User: The target is 6-carboxy-5,6,7,8-tetrahydropterin synthase: MHTSITKSFRFDASHLLEWHAGACANLHGHGYRVEVTVIGEPDDNGIVLDFDEIDQIVTSEVIEALDHTHLNDLIENPTAELIAAWIFEKLAKSLAGLAAVRIYESPDTWAEVRG

The starting minibinder is: MRRLSRKEREDLVNLFFNIRGVFYYSRSKGLDFKELAIEWILANLGYLLDYAGITEKDLDRVFEGGDAEEAIEYLRENYPRLRPFYERWEAWR

This is the structural model for those sequences.
Amino acid sequence: MHTSITKSFRFDASHLLEWHAGACANLHGHGYRVEVTVIGEPDDNGIVLDFDEIDQIVTSEVIEALDHTHLNDLIENPTAELIAAWIFEKLAKSLAGLAAVRIYESPDTWAEVRG
Amino acid sequence: MRRLSRKEREDLVNLFFNIRGVFYYSRSKGLDFKELAIEWILANLGYLLDYAGITEKDLDRVFEGGDAEEAIEYLRENYPRLRPFYERWEAWR
């Protein structure tokens, strides 16, 4: 019936929670893990969407934009929730069947946006 | 040496994420990475420098190259007490 597939990606970036004089104290760096989930019906070859296609789209539209950056330059309030939302909005235009974006700031915690 | 709390252990793992984070921020804002990194460490990790075996003078040497990856490697090579936290950081990223 409907099948979901997920591909994982990583990027490192910084963000500020709040701006102060000597902003250094509120500056945080994270290694982010991002899971992108596509849902659909498998085609005649049993494929929902080619993983290489997902990889190329997400890398070019998201990872290259975010990796090694200060996120506040791109995203106004870069909480995990709003980073995930930004990623979802970015990919929705080019990934047919985009169902979810999940982002981890640590192994145990994540935020997820669902379509 | 003393037993570290969960928060202290997390702070030492996060040192490596934050060295990179300071670099990205400094590049974004056209600020001096070395000055900002030392300021960040003193403000956020000053209380753990003795545990790590790092003096304030050492920080000049750690960041002398002006590059985040060189600073991280220097810390891994020269401060053995940081090795378990470096390994946790590397396993996550």
């Amino acid at each position: 019936m409907h099948t979901s597939i997920t591909k994982s990606f990583r990027f490192d970036a910084s963000h500020l929670l709040e701006w102060h004089a000597g902003a250094c104290a509120n500056l945080h760096g994270h290694g982010y893990r991002v899971e992108v989930t596509v849902i659909g019906e498998p085609d005649d070859n049993g494929i929902v969407l080619d993983f290489d296609e997902i990889d190329q789209i997400v890398t070019s539209e998201v990872i290259e934009a975010l990796d090694h950056t200060h996120l506040n330059d791109l995203i106004e309030n870069p909480t995990a929730e709003l980073i995930a939302a930004w990623i979802f909005e970015k990919l929705a235009k080019s990934l047919a069947g985009l169902a979810a974006v999940r982002i981890y700031e640590s192994p145990d915690t994540w935020a997820e946006v669902r379509g | 040496m003393r037993r570290l709390s969960r928060k202290e252990r997390e702070d030492l793992v996060n040192l490596f994420f934050n060295i990179r984070g300071v670099f990205y921020y400094s590049r974004s804002k056209g600020l001096d990475f070395k000055e900002l990194a030392i300021e960040w460490i003193l403000a956020n990790l000053g209380y753990l420098l003795d545990y790590a075996g790092i003096t304030e003078k050492d920080l000049d040497r750690v960041f002398e190259g002006g590059d985040a990856e060189e600073a991280i490697e220097y810390l891994r090579e020269n401060y053995p007490r940081l090795r378990p936290f470096y390994e946790r950081w590397e396993a996550w990223r």

Reply: Every structure and binding outcome here is computed, not measured.

User: The first round changes binder helix 1: V to T at position 22, Y to F at position 24 and K to R at position 29. On the target, V22 touches L27, Y24 lies against D12, A13, S14, H68 and T69, and K29 pairs with D73. What happens?

Reply: Predicted binding is essentially unchanged. T22 only grazes target L27, while F24 and R29 preserve the old contacts, suggesting that the hydroxyl of Y24 is dispensable here.

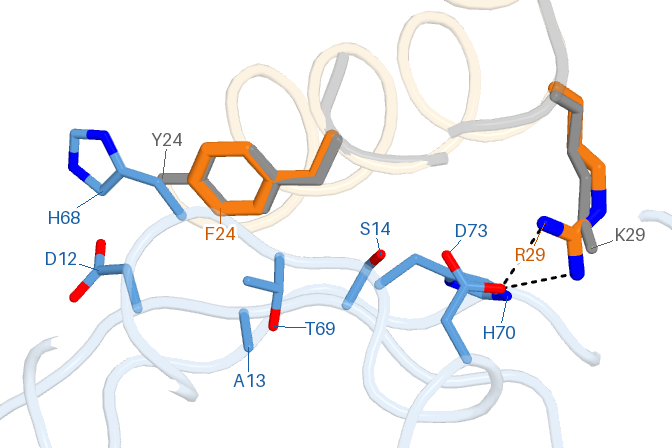
Y to F at position 24 and K to R at 29 near target D12, H68 and D73, with old side chains gray, new ones orange and target residues blue. Dashes in these pictures mark polar contacts in a single prediction; the description keeps to bonds found in a majority of the models.

User: Next come Y to H at position 24, W to F at 92 and R to Y at 93. W92, in helix 5, hydrogen-bonds to target R10 and G31 and packs against G31, R33, S106 and P107; the terminal R93 brushes R10.

Reply: Predicted binding is much weaker, with no reliable pose. Shrinking two well-packed rings together may be too costly.

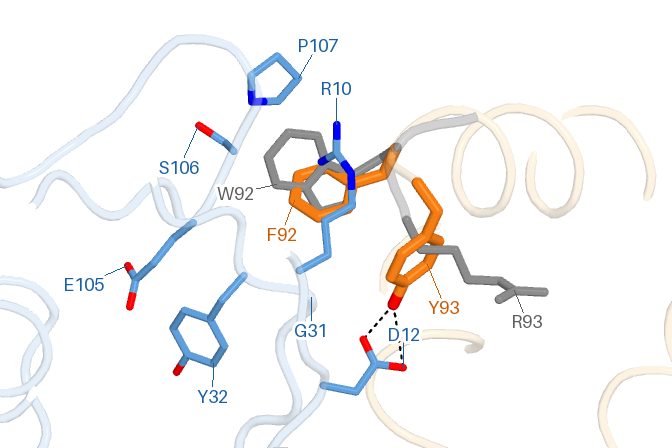
W to F at position 92 and R to Y at 93, near target R10 and G31.

User: What about G to V at position 21, Y to F at 24 and R to F at 27? G21's backbone bonds to target S14, and R27 to H68's backbone.

Reply: The set is predicted to be strongly deleterious, and the binder's placement becomes uncertain. F24 was tolerated earlier, so valine may crowd the close approach to S14, though F27 could contribute.

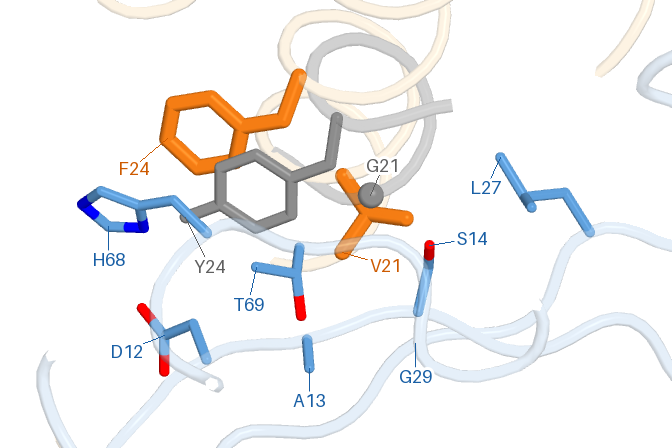
G to V at position 21 and Y to F at 24, near target S14 and H68.

User: And F to Y at position 17, Y to K at 25 and R to K at 93? In helix 1, F17 covers target H30 and G31, and Y25 covers L27 and H70.

Reply: Predicted binding is sharply reduced, without a trustworthy pose. Lysine may substitute poorly for a ring against leucine and histidine.

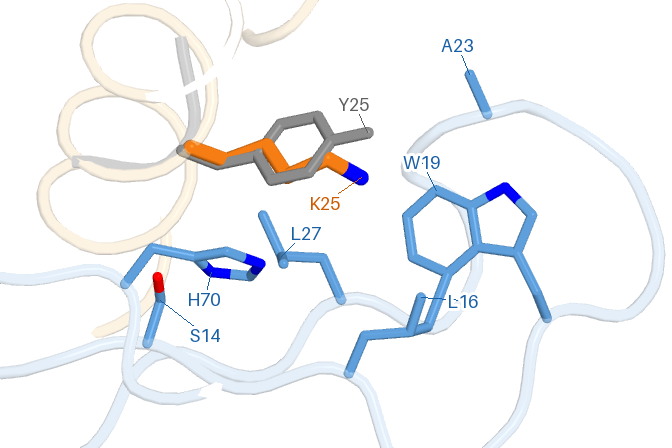
Y to K at position 25, near target L27 and H70.

User: Now R to Q at position 20, Y to V at 24 and L to H at 36? R20 forms a salt bridge with target D12; L36, in helix 2, touches C24.

Reply: No dependable complex emerges, and predicted binding is far weaker. Losing both a charge and a ring beside D12 could explain it.

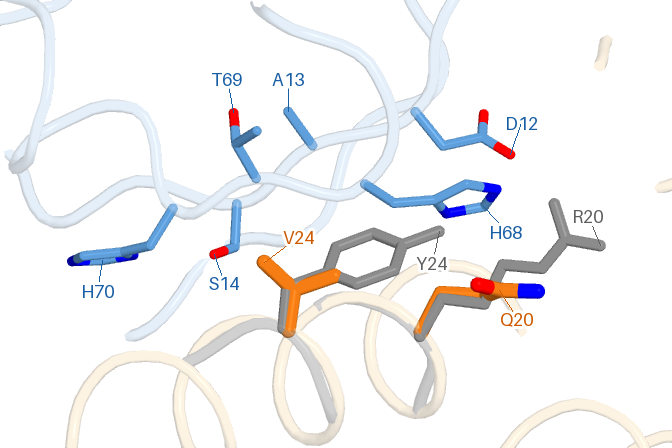
R to Q at position 20 and Y to V at 24, near target D12 and H68.

User: How about R to Q at position 27, K to R at 29 and E to R at 39? R27 and K29 reach target H68 and D73; E39, in helix 2, skims C24.

Reply: This round is predicted to be neutral. R29 still pairs with D73, but Q27 and R39 make no lasting contact, so the bond to H68 seems expendable.

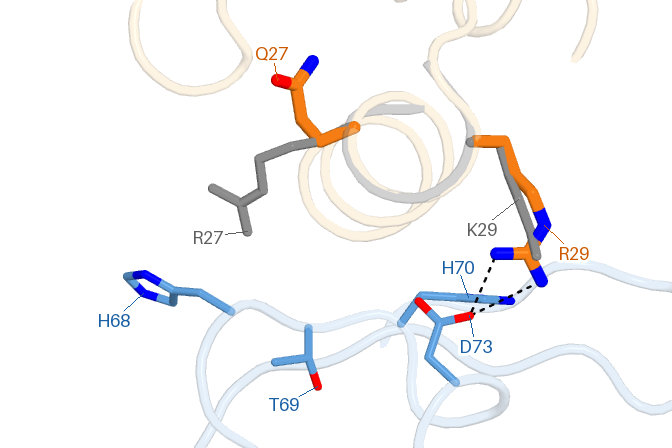
R to Q at position 27 and K to R at 29, near target H68 and D73.

User: Then N to D at position 18, N to T at 44 and W to F at 92? N18 bonds to target G29's backbone, N44 grazes C24 and A25, and W92 bonds to R10 and G31.

Reply: Predicted binding is weaker. D18 keeps its bond, T44 loses contact, and F92 packs without either hydrogen bond. Binder W40 also loses its bond to target C24, so the cost may be shared.

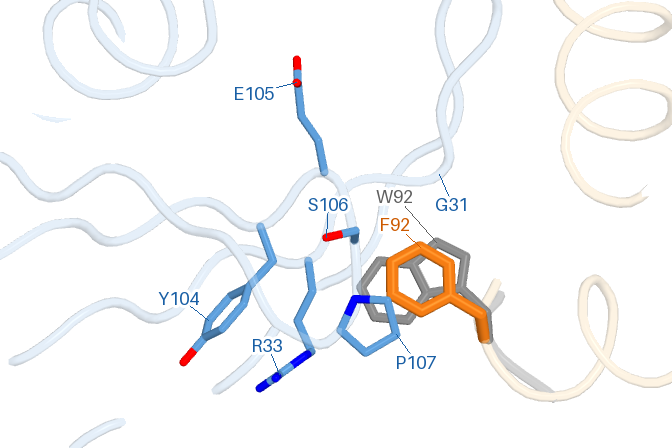
W to F at position 92, near target G31 and P107.

User: What of R to K at position 20, L to A at 45 and K to E at 57? R20 pairs with target D12; the others, in helices 2 and 3, lack steady target contacts.

Reply: Predicted binding is improved, and this becomes the template. K20 keeps the salt bridge and adds packing against D12. That may help, but A45 and E57, still out of contact, could act indirectly.

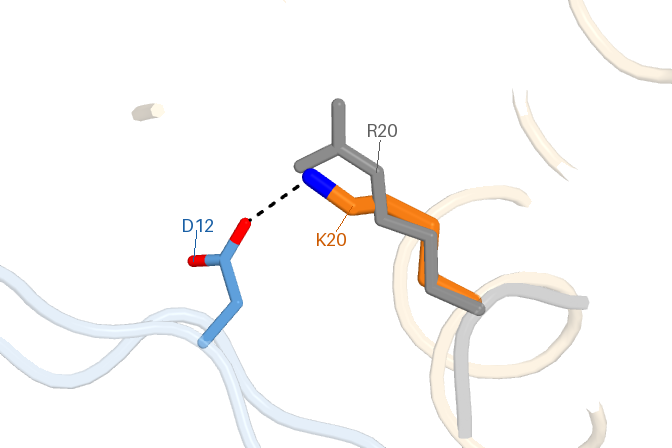
R to K at position 20, beside target D12.

User: On this template, F to M at position 17, N to G at 18 and R to Y at 27? F17 now touches target D12, H30 and G31; N18 and R27 bond to G29 and H68.

Reply: These replacements are predicted to be deleterious. M17 packs against D12, G29 and H30, but both hydrogen bonds vanish, probably outweighing a few contacts gained elsewhere.

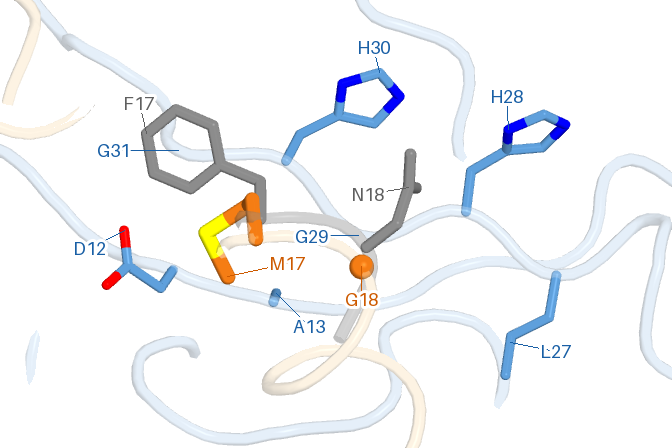
F to M at position 17 and N to G at 18, near target G29 and H30.

User: Next, Y to Q at position 25, K to W at 29 and E to M at 39? The old residues meet target L27 and H70, D73, and C24, respectively.

Reply: Predicted binding is greatly reduced, leaving no credible pose. Losing the ring at 25 is again a suspect.

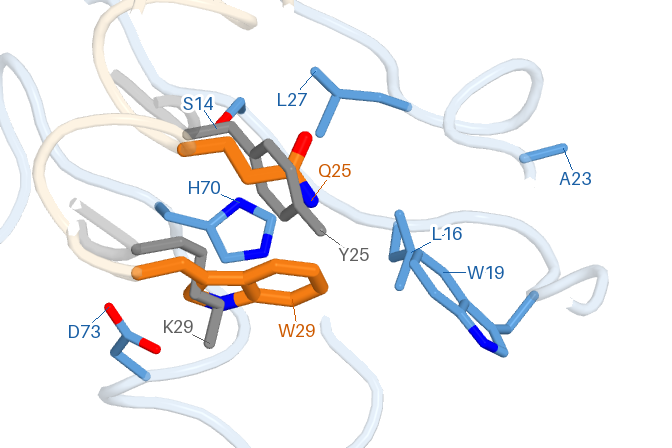
Y to Q at position 25 and K to W at 29, near target L27, H70 and D73.

User: And V to I at position 22, Y to H at 24 and S to R at 28? V22 touches target L27, Y24 spans D12 to S14 plus H68 and T69, and S28 touches H70 and bonds to D73.

Reply: Predicted binding is much weaker, and the pose is unresolved. Histidine may fill Y24's place poorly, or arginine may crowd H70.

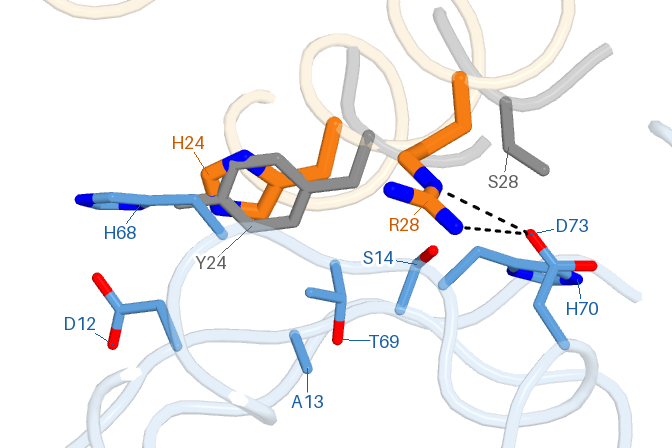
Y to H at position 24 and S to R at 28, near target H68, H70 and D73.

User: What about F to K at position 17, R to D at 81 and W to F at 92? F17 and W92 both touch target G31; R81, in helix 5, has no steady partner.

Reply: They are predicted to be highly deleterious, with no convincing placement. Both aromatic contacts around G31 change at once, a possible cause.

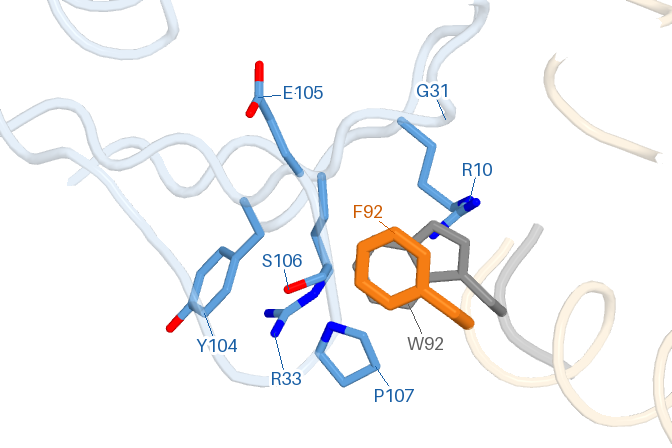
W to F at position 92, near target G31 and R33.

User: Now V to E at position 22, Y to W at 25 and N to K at 44? V22 and Y25 share target L27, while N44 skims C24 and A25.

Reply: Predicted binding is far weaker. E22 and W25 still reach L27, but binder W40 loses its bond to L27 and its packing against C24. Added charge or bulk may disturb this patch.

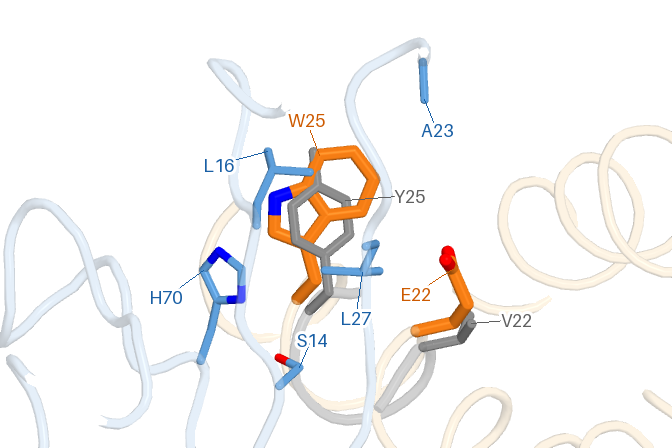
V to E at position 22 and Y to W at 25, near target L27 and H70.

User: Then K to E at position 29, L to E at 36 and W to F at 92? These residues contact target D73, C24, and R10 and G31, respectively.

Reply: Predicted binding is about unchanged. E29 faces D73's like charge, E36 still touches C24, and F92 settles against R10, F11, G31 and Y32. New links from binder R6 to target D108 and from Y24 to D12 may offset the lost salt bridges at 20 and 29.

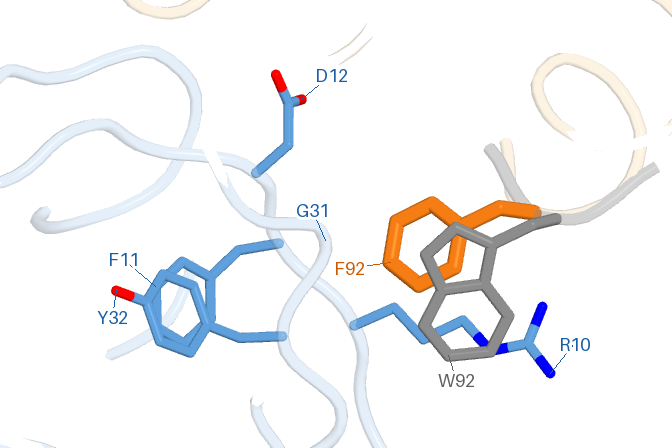
W to F at position 92 near target R10 and Y32, with the old binder overlaid on the new pose.

User: How about Y to E at position 24, K to R at 29 and E to L at 39? Y24 lies against target D12 and its neighbors, K29 pairs with D73, and E39 touches C24.

Reply: Predicted binding is drastically reduced, with no reliable pose. R29 was tolerated before, so suspicion falls on swapping a ring for an acid beside D12.

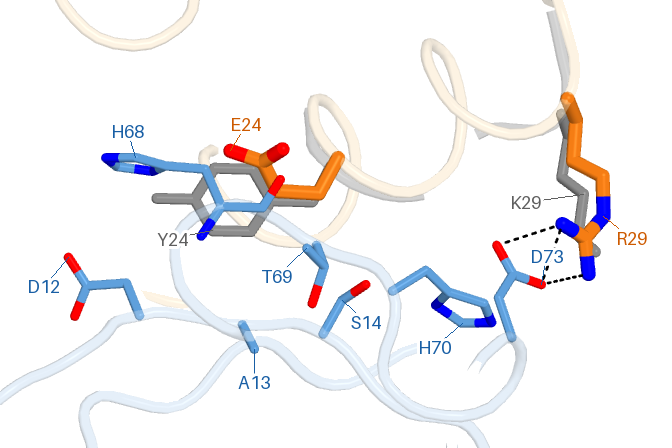
Y to E at position 24 and K to R at 29, near target D12 and D73.

User: And F to L at position 17, K to R at 20 and L to K at 36? F17 covers target D12, H30 and G31, K20 pairs with D12, and L36 touches C24.

Reply: The combination is predicted to be severely deleterious. R20 keeps the salt bridge and K36 the contact, but L17 holds only H30, and binder W92 loses its bond to G31. Leucine may cover this strand too thinly.

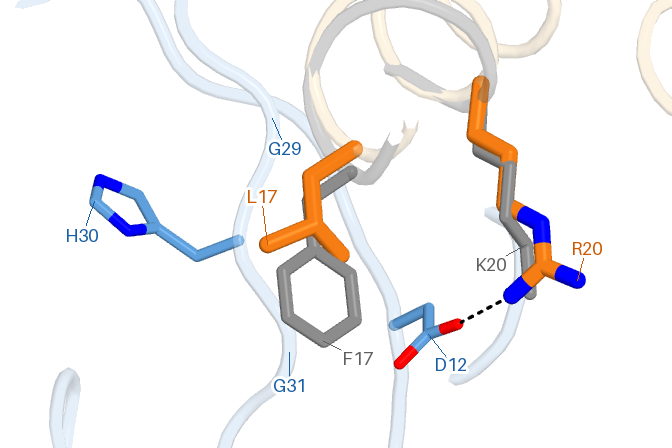
F to L at position 17 and K to R at 20, near target D12 and H30.

User: What about F to L at position 17, E to D at 39 and R to W at 93? F17 has those same partners, E39 touches target C24, and R93 brushes R10.

Reply: Predicted binding is weaker. All three new residues only graze the target, and W92 lets go of G31, again hinting that F17 supports this area.

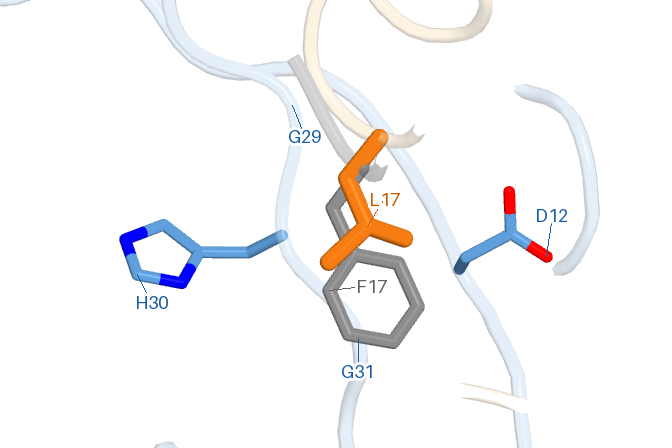
F to L at position 17, near target H30 and G31.

User: Next, K to N at position 20, Y to M at 25 and N to V at 44? K20 pairs with target D12, Y25 covers L27 and H70, and N44 skims C24 and A25.

Reply: Predicted binding is much reduced. M25 keeps its partners and V44 touches A25, but N20 hardly reaches D12, K29 releases D73, and W40 loosens. Tyrosine's shape may help hold W40 in place.

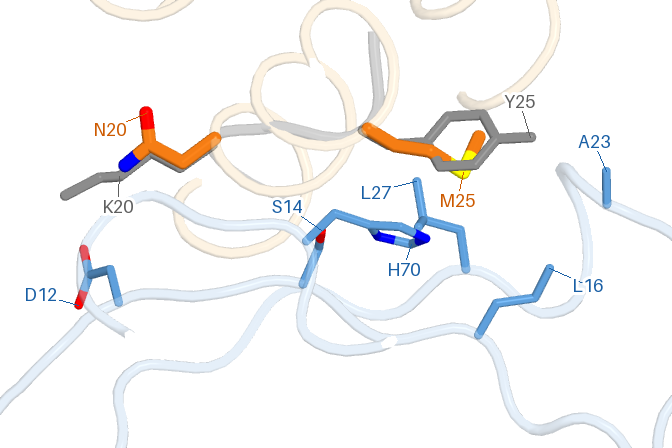
K to N at position 20 and Y to M at 25, near target D12, L27 and H70.

User: And N to D at position 14, K to E at 29 and E to R at 90? K29 pairs with target D73; the others, in helices 1 and 5, have no steady partners.

Reply: Predicted binding is stronger, making this the template. D14 and R90 stay out of contact, E29 sits near D73's like charge, and K20 loses its salt bridge. However, binder R6 pairs with target D108, and Y24 bonds to D12 and H68. A shifted fit may explain the gain, but no single replacement can be credited.

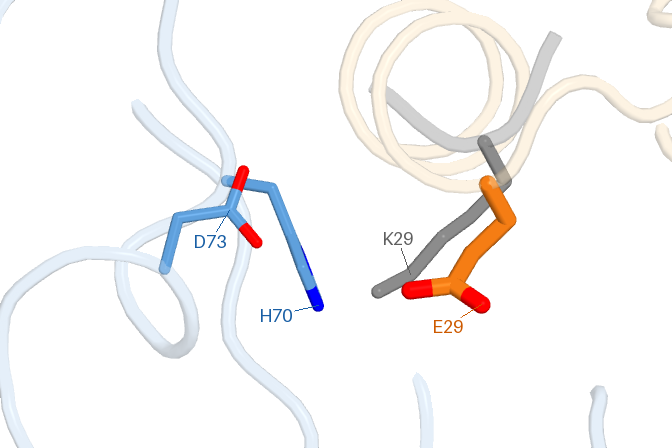
K to E at position 29, near target H70 and D73.

User: Which design is best overall, and what does this target want?

Reply: That latest template, carrying K20, A45, E57, D14, E29 and R90, is predicted to bind far more strongly than the start: MRRLSRKEREDLVDLFFNIKGVFYYSRSEGLDFKELAIEWILANAGYLLDYAGITEEDLDRVFEGGDAEEAIEYLRENYPRLRPFYERWRAWR

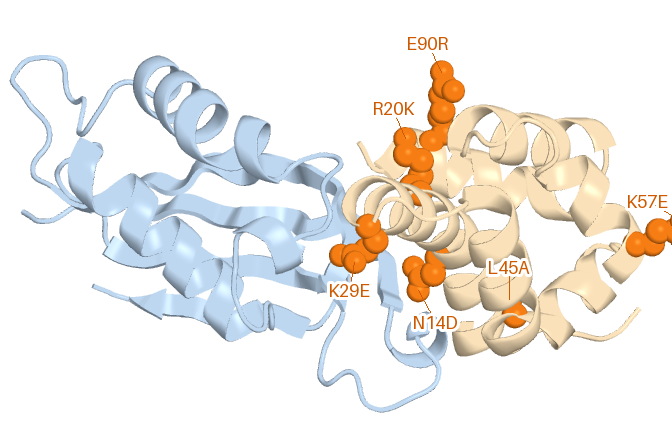
The final complex, with target pale blue, binder pale orange and changed side chains as orange spheres.

The predictions favor an aromatic face on binder helix 1: F17 against target H30 and G31, tyrosine or phenylalanine at 24 against D12 to S14 and H68, and Y25 against L27 and H70. They favor keeping G21 and S28 small and N18 able to bond to target G29. Binder W40 holds target C24 and L27, while W92 lies by R10 and G31, where phenylalanine is tolerated only in one setting.

Binder R6 and R93 supply positive charge for target D108, D12 and D67, whereas pairing with D73 appears optional. Although replacements always come in groups, the predictions argue against non-aromatic residues at 17, small or charged ones at 24, anything replacing Y25, and bulk at 21 or 28.